# Fitting a minibinder to an SIS domain-containing protein

The surface our binder covers is almost entirely helical, with aromatic and aliphatic side chains interspersed with polar and charged ones. It belongs to an SIS domain-containing protein from Enterococcus mundtii, and the 81-residue minibinder meets it with its first and third helices. All structures and effects on binding described here come from a prediction model, not from laboratory measurement.

Target sequence: MENHIQTIENLKKKDFTDLCTMMANANRIFIYGSGDIQTLVSSYMKLLFVHNGLILYDFGAVSINKQFYQIIQPEDLVLLITLNGESPEVVKLAKQLKQRNIQTIGITKLRNSTVSKLCDETIFFLNPELQDQEDILTPFETTSTLFFVIEYFLLKYDAWQKQTNKSS

Starting binder: QRRRSSKGRNRALFYLLQFMAESRQELLKVFNPELAERLERAFNRLAQDFAKNGSISDEALREFFAELLELLRELLEDDDQ

Structure prediction before any mutation:
Amino acid sequence: MENHIQTIENLKKKDFTDLCTMMANANRIFIYGSGDIQTLVSSYMKLLFVHNGLILYDFGAVSINKQFYQIIQPEDLVLLITLNGESPEVVKLAKQLKQRNIQTIGITKLRNSTVSKLCDETIFFLNPELQDQEDILTPFETTSTLFFVIEYFLLKYDAWQKQTNKSS
Amino acid sequence: QRRRSSKGRNRALFYLLQFMAESRQELLKVFNPELAERLERAFNRLAQDFAKNGSISDEALREFFAELLELLRELLEDDDQ
């Protein structure tokens, strides 16, 4: 519970306008993350954002790595999900996307990580125990905290979209 | 590893939802106990489906997530708080 409170306090400091604009203006939105937790979070995000008219393409680590570079276009947006921000596959992809000037949003632990430095925007969750934990309960707490970050982002996007679409 | 038996997947999903619900209830209690109570009732309905059927129906899951998001919306959009 403390991780959720610290995460919401951190999220409240962030202005989501740029994130929402990036999501709304993207030609296609892709999600990439290596690992079981990241795949679950990606599926959750897809389920939630469809109600706001966003179709997210989840190209998990198994099916897309080599094809990704053939189909990605400059107007696309890529969401990168990584727990500690140092997953080799995510770091490699983030570097390649940056070289191609493709916009990225990182969803990762609050720390000065390689992925957080490479992404155009980052949404952070707080979990100081994640770095050094071997606790079997860590996956559940980490997953719950990540789900909360996605829920928070959705609610911000929903509010932004209603405000933007109503007056435009 | 991307695939599990349907019973194992349902059990893992239930435990994740239980952990999420408990975490969200504790958060809501701090600001508005009524919201926490509403979430508790929504999760209890989900838990009853799981206990009875060994699985979570699409209807129960949809109802739970809809209530969760509405309660979080009330918490986060209340400028009077």

Each variant is made from, and compared with, the best design so far, called the current lead. Mutations always refer to the binder.

## 1. Positions 23 and 68

What does S23->A/L68->E do to the starting design? The variant is far inferior by the score, and no reliable pose emerges. Both original residues only graze the target: S23 near its M1, H4 and S144, and L68 near its Y44 and E151. A new carboxylate beside E151 could be repelled, but the two mutations cannot be separated.

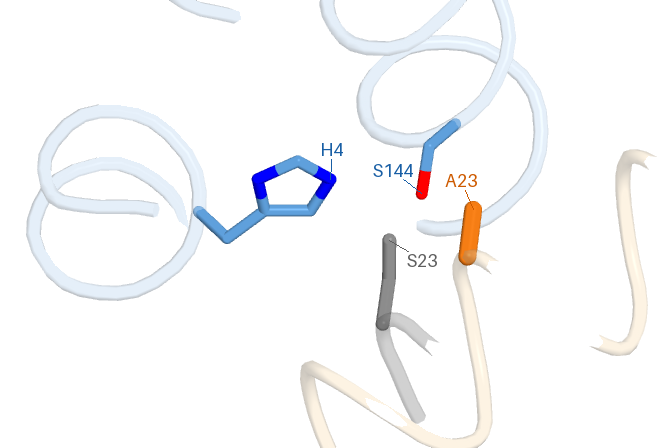
S23->A near target H4 and S144, with the old side chain gray, the new one orange and target residues blue. Each close-up shows one of several predicted models, with close polar atoms joined by dashes; some don't hold up in repeat predictions, and the text doesn't count them.

## 2. Positions 16, 69 and 72

How does L16->D/L69->F/L72->F fare? It brings a large predicted loss, with no dependable placement of the binder. In the lead, L16 rests on target T143 and F147, L69 on E151 and L154, and L72 on E151. Burying an aspartate is costly, and two rings may crowd a space that suits leucines; either could be responsible.

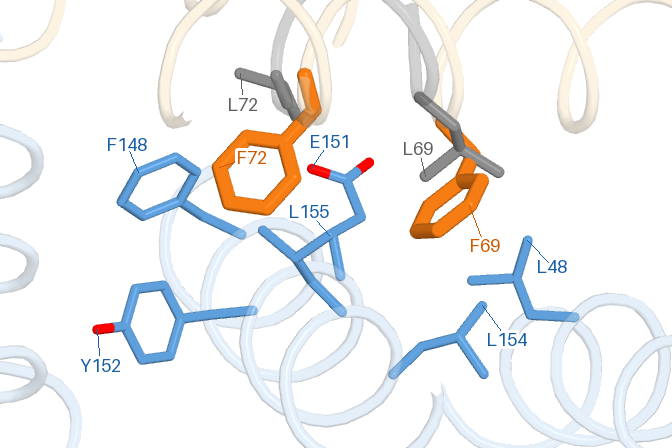
L69->F/L72->F among target residues including E151, L154 and L155.

## 3. Positions 1, 68 and 69

What about Q1->V/L68->Y/L69->V? The modelled interface deteriorates sharply, leaving the pose uncertain. Binder Q1 has no stable contact to lose, so suspicion falls on helix 3, where valine may not reach target E151 and L154, and tyrosine adds bulk near target Y44.

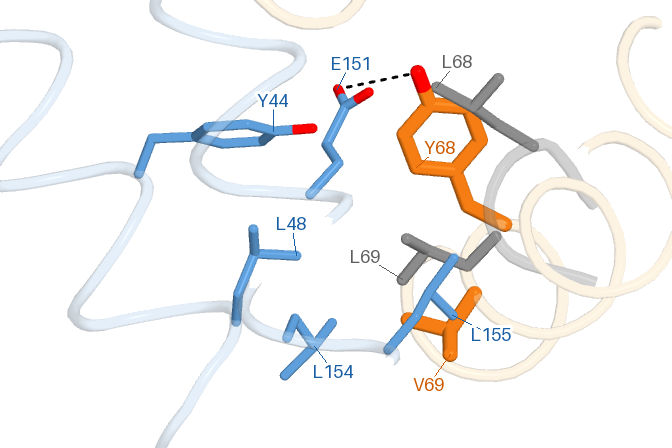
L68->Y/L69->V beside target Y44, E151 and L154.

## 4. Position 24

What follows from R24->I alone? It is predicted to be strongly deleterious, and the binder finds no convincing pose. The arginine hydrogen-bonds to target H4 and to both side chain and backbone of S144, lies against F148, and forms a salt bridge with E151. Isoleucine offers only packing, which probably leaves those polar groups without a partner.

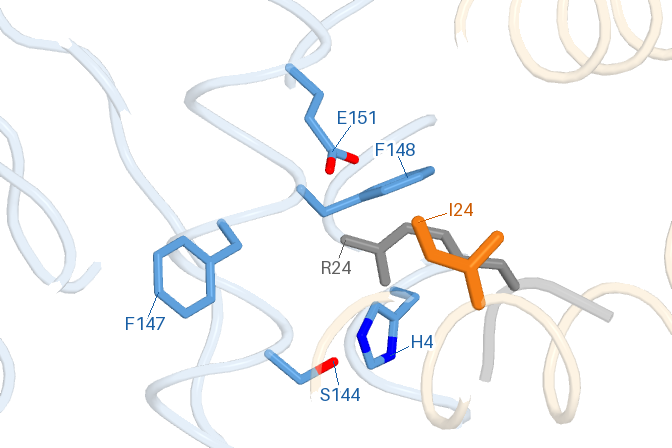
R24->I facing target H4, S144, F148 and E151.

## 5. Position 30

How does V30->K compare? It is predicted to be neutral, and the lead stays. Valine has no consistent contact here, whereas the longer lysine reaches target M1. Touching the end of a chain apparently adds little.

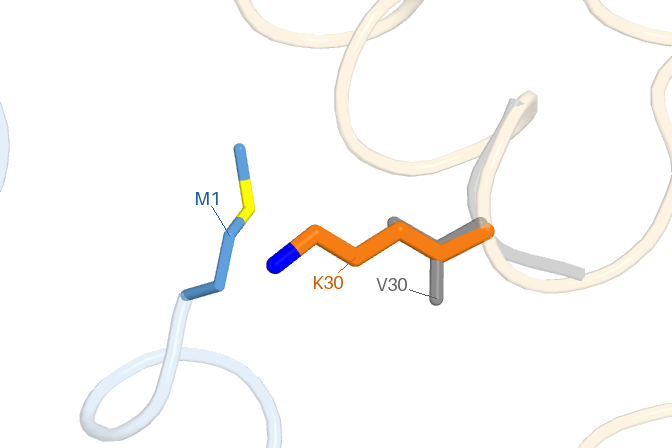
V30->K near target M1, with the old binder superimposed on the new pose.

## 6. Positions 15, 19 and 23

Where does Y15->W/F19->H/S23->F leave us? This variant is inferior by the score and has no trustworthy pose. The lead sets Y15 and F19 against target F140, with F19 also covering E141 and S144. A larger ring at 15 and a more polar one at 19 may upset that cluster, though the added bulk at 23 cannot be excluded.

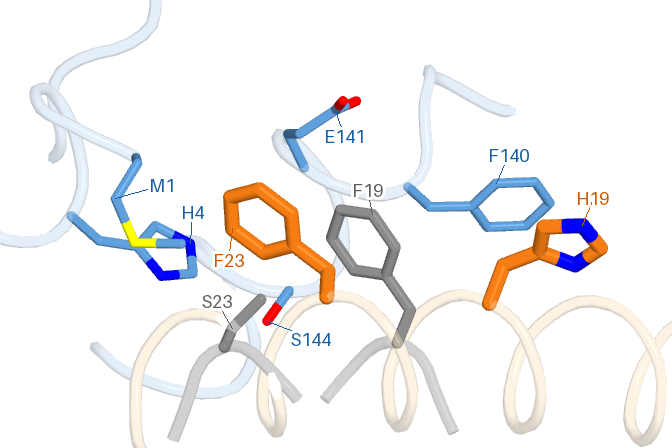
F19->H/S23->F near target F140, E141 and S144.

## 7. Positions 56 and 57

What comes of I56->V/S57->G, in a binder loop? The modelled interface improves, and this becomes the current lead. Neither position holds a contact with the target, before or after. Elsewhere, binder L27 gains target I8, V30 gains M1, and binder R73 is no longer close to the like-charged target K162. The loop may let the helices settle differently, but no direct contact explains the result.

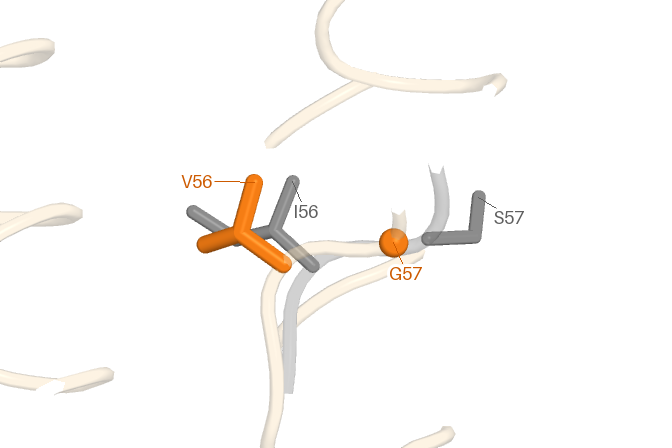
I56->V/S57->G, with the old binder superimposed on the new pose and no target residue close enough to draw.

## 8. Position 24

And R24->M on this lead? The predicted loss is large, with no credible pose. Methionine is long and flexible, yet cannot reproduce arginine's hydrogen bond to target S144 or its salt bridge with E151. As with isoleucine, the likely problem is that nothing else takes over those polar duties.

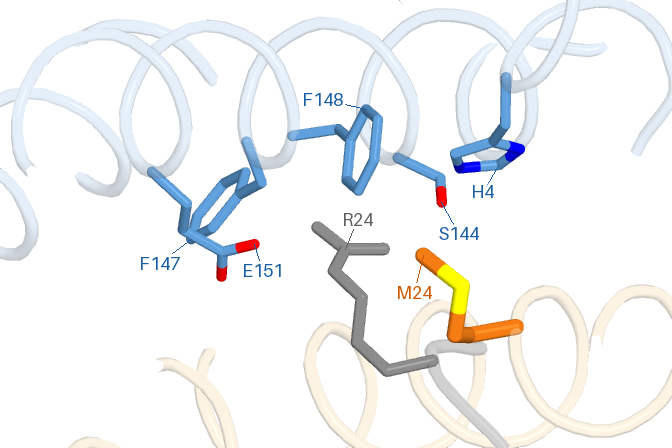
R24->M facing target S144, F148 and E151.

## 9. Position 79

What is the effect of D79->L? It is predicted to be beneficial and is carried forward. Aspartate's salt bridge with target K12 gives way to leucine packing on target I8, plus a backbone hydrogen bond to K12. Binder R24 also regains its hydrogen bond to target H4. Covering a hydrophobic side chain seems worth more here than an ion pair that water can compete for.

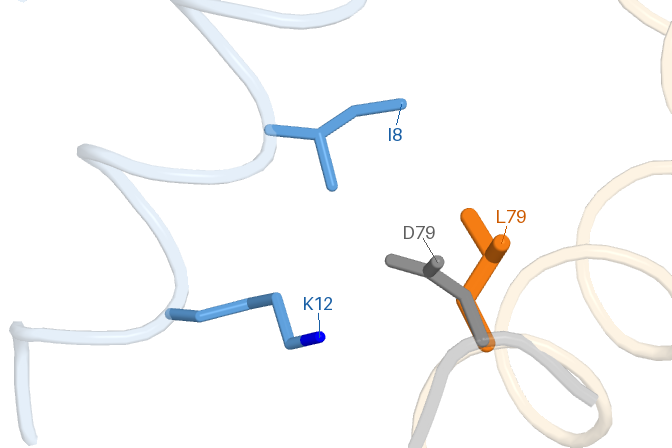
D79->L beside target I8 and K12.

## 10. Positions 62 and 76

How does R62->Q/L76->E turn out? It gives a predicted loss. Binder L76 lies on target I8 and Y152; glutamate keeps Y152, hydrogen-bonds to it and pairs with K156, but abandons I8. Meanwhile, glutamine at 62 only brushes target H51, against which arginine packs. The new polar bonds apparently fail to repay the packing given up at the two positions.

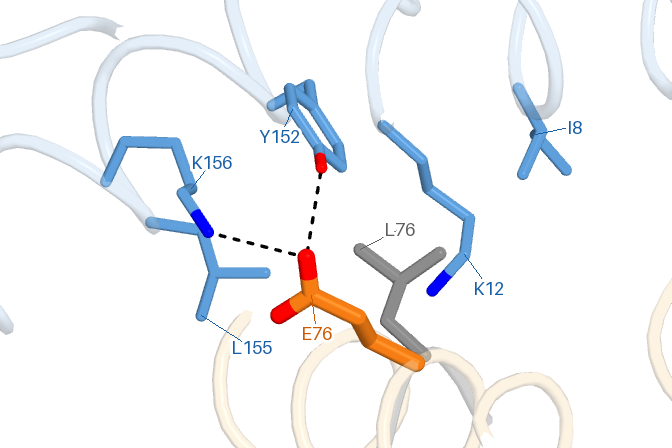
L76->E near target I8, Y152 and K156.

## 11. Position 69

What does L69->R do by itself? The modelled interface deteriorates. Leucine nestles against target L154 and L155, while arginine instead meets H51 and forms a salt bridge with D158. Binder D80 also loses its salt bridge with target K12. This single mutation suggests that position 69 is more useful filling the leucine patch than reaching for a nearby charge.

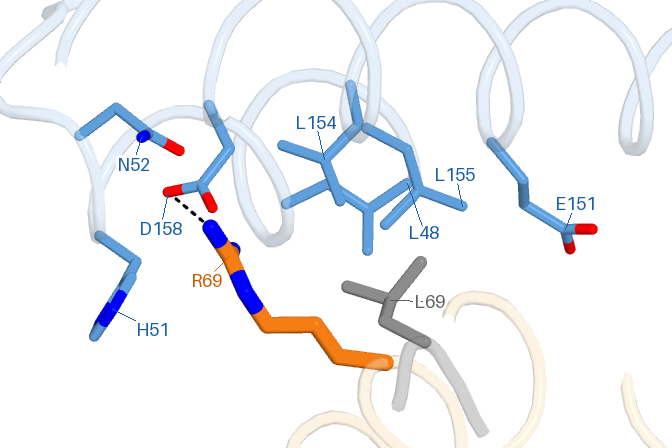
L69->R among target H51, L154, L155 and D158.

## 12. Positions 16 and 75

What should we expect from L16->A/L75->F? The variant is superior by the score and takes over as lead. Position 16 trades target F147 for L40 and F140, and F75 reaches target I8, where leucine had no lasting contact. Binder L17 and M20 both gain target Y44. Alanine may let helix 1 sit closer while the ring extends the hydrophobic cover, but neither can be credited alone.

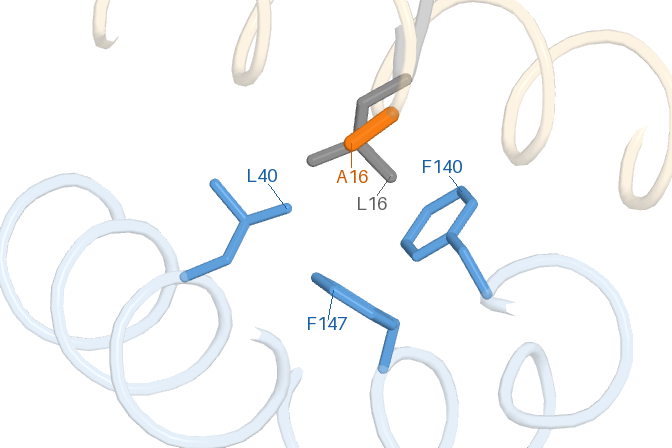
L16->A near target L40, F140 and F147.

## 13. Positions 30 and 73

How does V30->L/R73->T perform? It is predicted to be deleterious. Binder R73 lies along target L155 and pairs with D158, despite once more being near K162. Threonine scarcely reaches L155 and forms no salt bridge, while L30 loosens the contact with target M1. Since lysine was tolerated at 30, losing the arginine is the likelier cause.

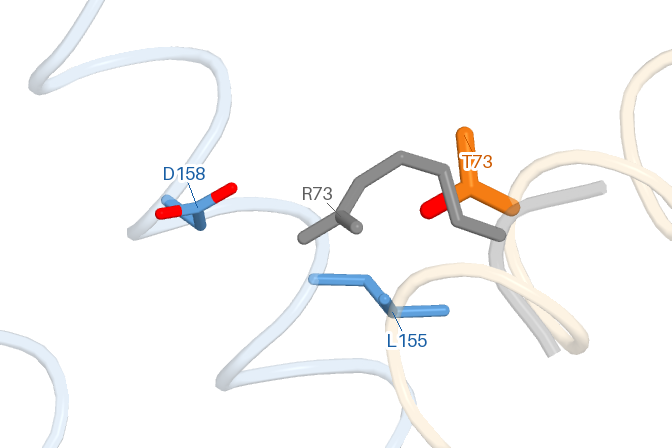
R73->T beside target L155 and D158.

## 14. Positions 72, 73 and 75

What happens with L72->I/R73->M/F75->I? By the score it is far inferior, and its pose is unresolved. The mutations disturb three contacts: L72 with target E151, R73 with L155 and D158, and F75 with I8. Methionine cannot form the salt bridge, and two beta-branched isoleucines may suit the helix poorly, though their separate shares are unknown.

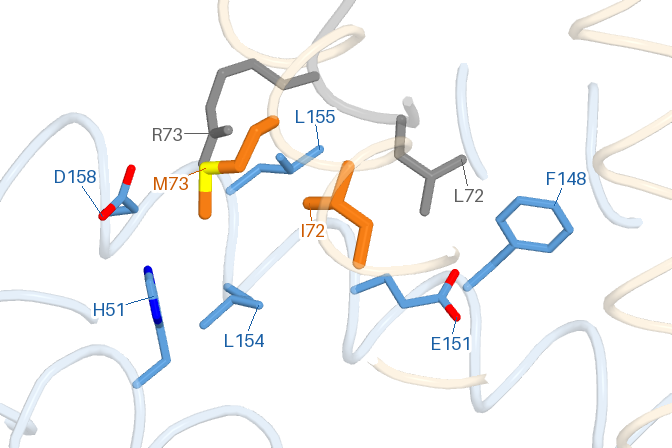
L72->I/R73->M near target E151, L155 and D158.

## 15. Positions 20, 24 and 26

What do we get from M20->H/R24->M/E26->A? The predicted gain is large, making this the current lead. Binder M20 only packs, on target Y44 and F147. Histidine instead hydrogen-bonds to E151 and to the side chain and backbone of S144, while packing on F147, F148 and E151. M24 keeps the contact with target F148, and position 26 still just skims M1.

R24->M alone was strongly deleterious in an earlier lead. The plausible difference is that H20 now supplies the polar partners, freeing position 24 simply to pack, although no variant isolates the histidine.

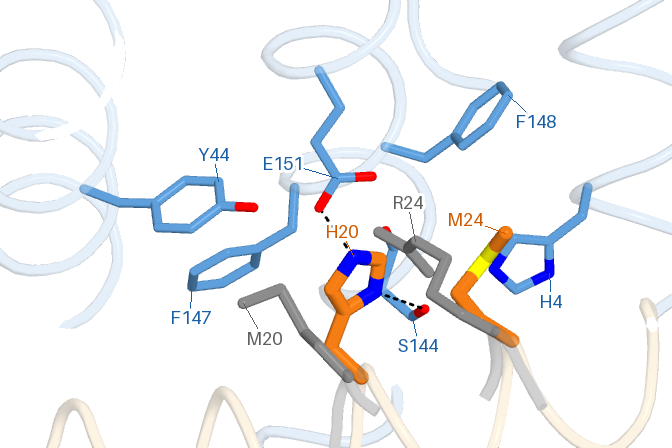
M20->H/R24->M facing target S144, F147, F148 and E151.

## 16. Positions 19, 69 and 80

How does F19->M/L69->E/D80->I measure up? The modelled interface deteriorates. Methionine keeps target F140 but loses E141. Glutamate at 69 gives up target L48, E151 and L154, retaining L155 and sitting near the like-charged D158. Isoleucine at 80 forfeits the salt bridge with target K12. New bonds from binder R9 to target S43 and D58 evidently do not compensate.

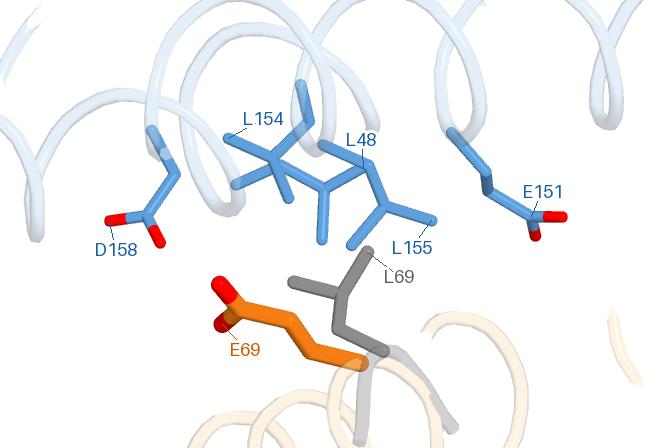
L69->E among target L48, E151, L154, L155 and D158.

## 17. Positions 4, 23 and 62

What is the result of R4->I/S23->F/R62->I? The score is essentially unchanged, so the lead is kept. Binder positions 4 and 62 have no persistent target contact. F23 packs on target H4, E141 and S144, but binder L27 loses H4 and L79 loses I8, perhaps cancelling the benefit.

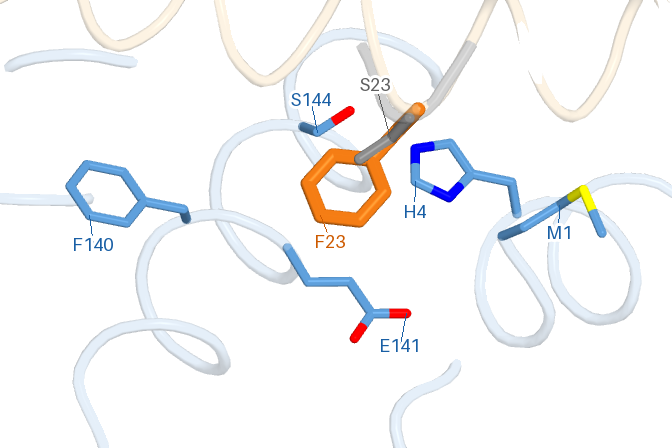
S23->F near target H4, E141 and S144.

## What this target wants

The best design is variant 15, which is far superior to the start by the score and has a confidently predicted interface. It carries L16->A/M20->H/R24->M/E26->A/I56->V/S57->G/L75->F/D79->L.

Final binder: QRRRSSKGRNRALFYALQFHAESMQALLKVFNPELAERLERAFNRLAQDFAKNGSVGDEALREFFAELLELLREFLEDLDQ

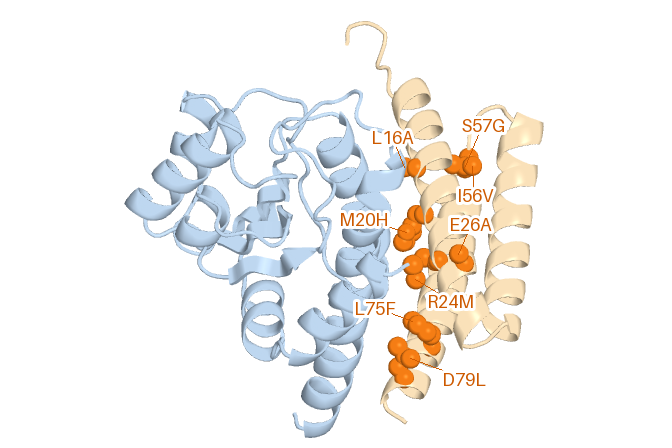
The final complex, with the target pale blue, the binder pale orange and side chains that differ from the start as orange spheres.

Above all, the predictions favor a hydrogen-bonding partner for target S144 and E151, supplied by binder H20 or, earlier, R24. Around it, helix 1 does best with nonpolar side chains: small A16 and aromatic F19 at target F140, L17 at Y44 and F147, M24 at F148, and L27 and F31 at I5.

On helix 3, they favor F65 against target Y44, L47 and L48, leucine at 69 in the patch of L48, L154 and L155, and leucines at 68 and 72 alongside E151. Hydrophobic F75 and L79 cover target I8, and L76 covers Y152. Binder R73 and D80 provide salt bridges to target D158 and K12.

The changes to avoid, according to these predictions, are stripping S144 and E151 of a polar partner, putting a charge at 69, and trading hydrophobic packing for an ion pair. Variants that remove R73 or add acids at 16, 68 or 76 also fare poorly, though always in the company of other mutations.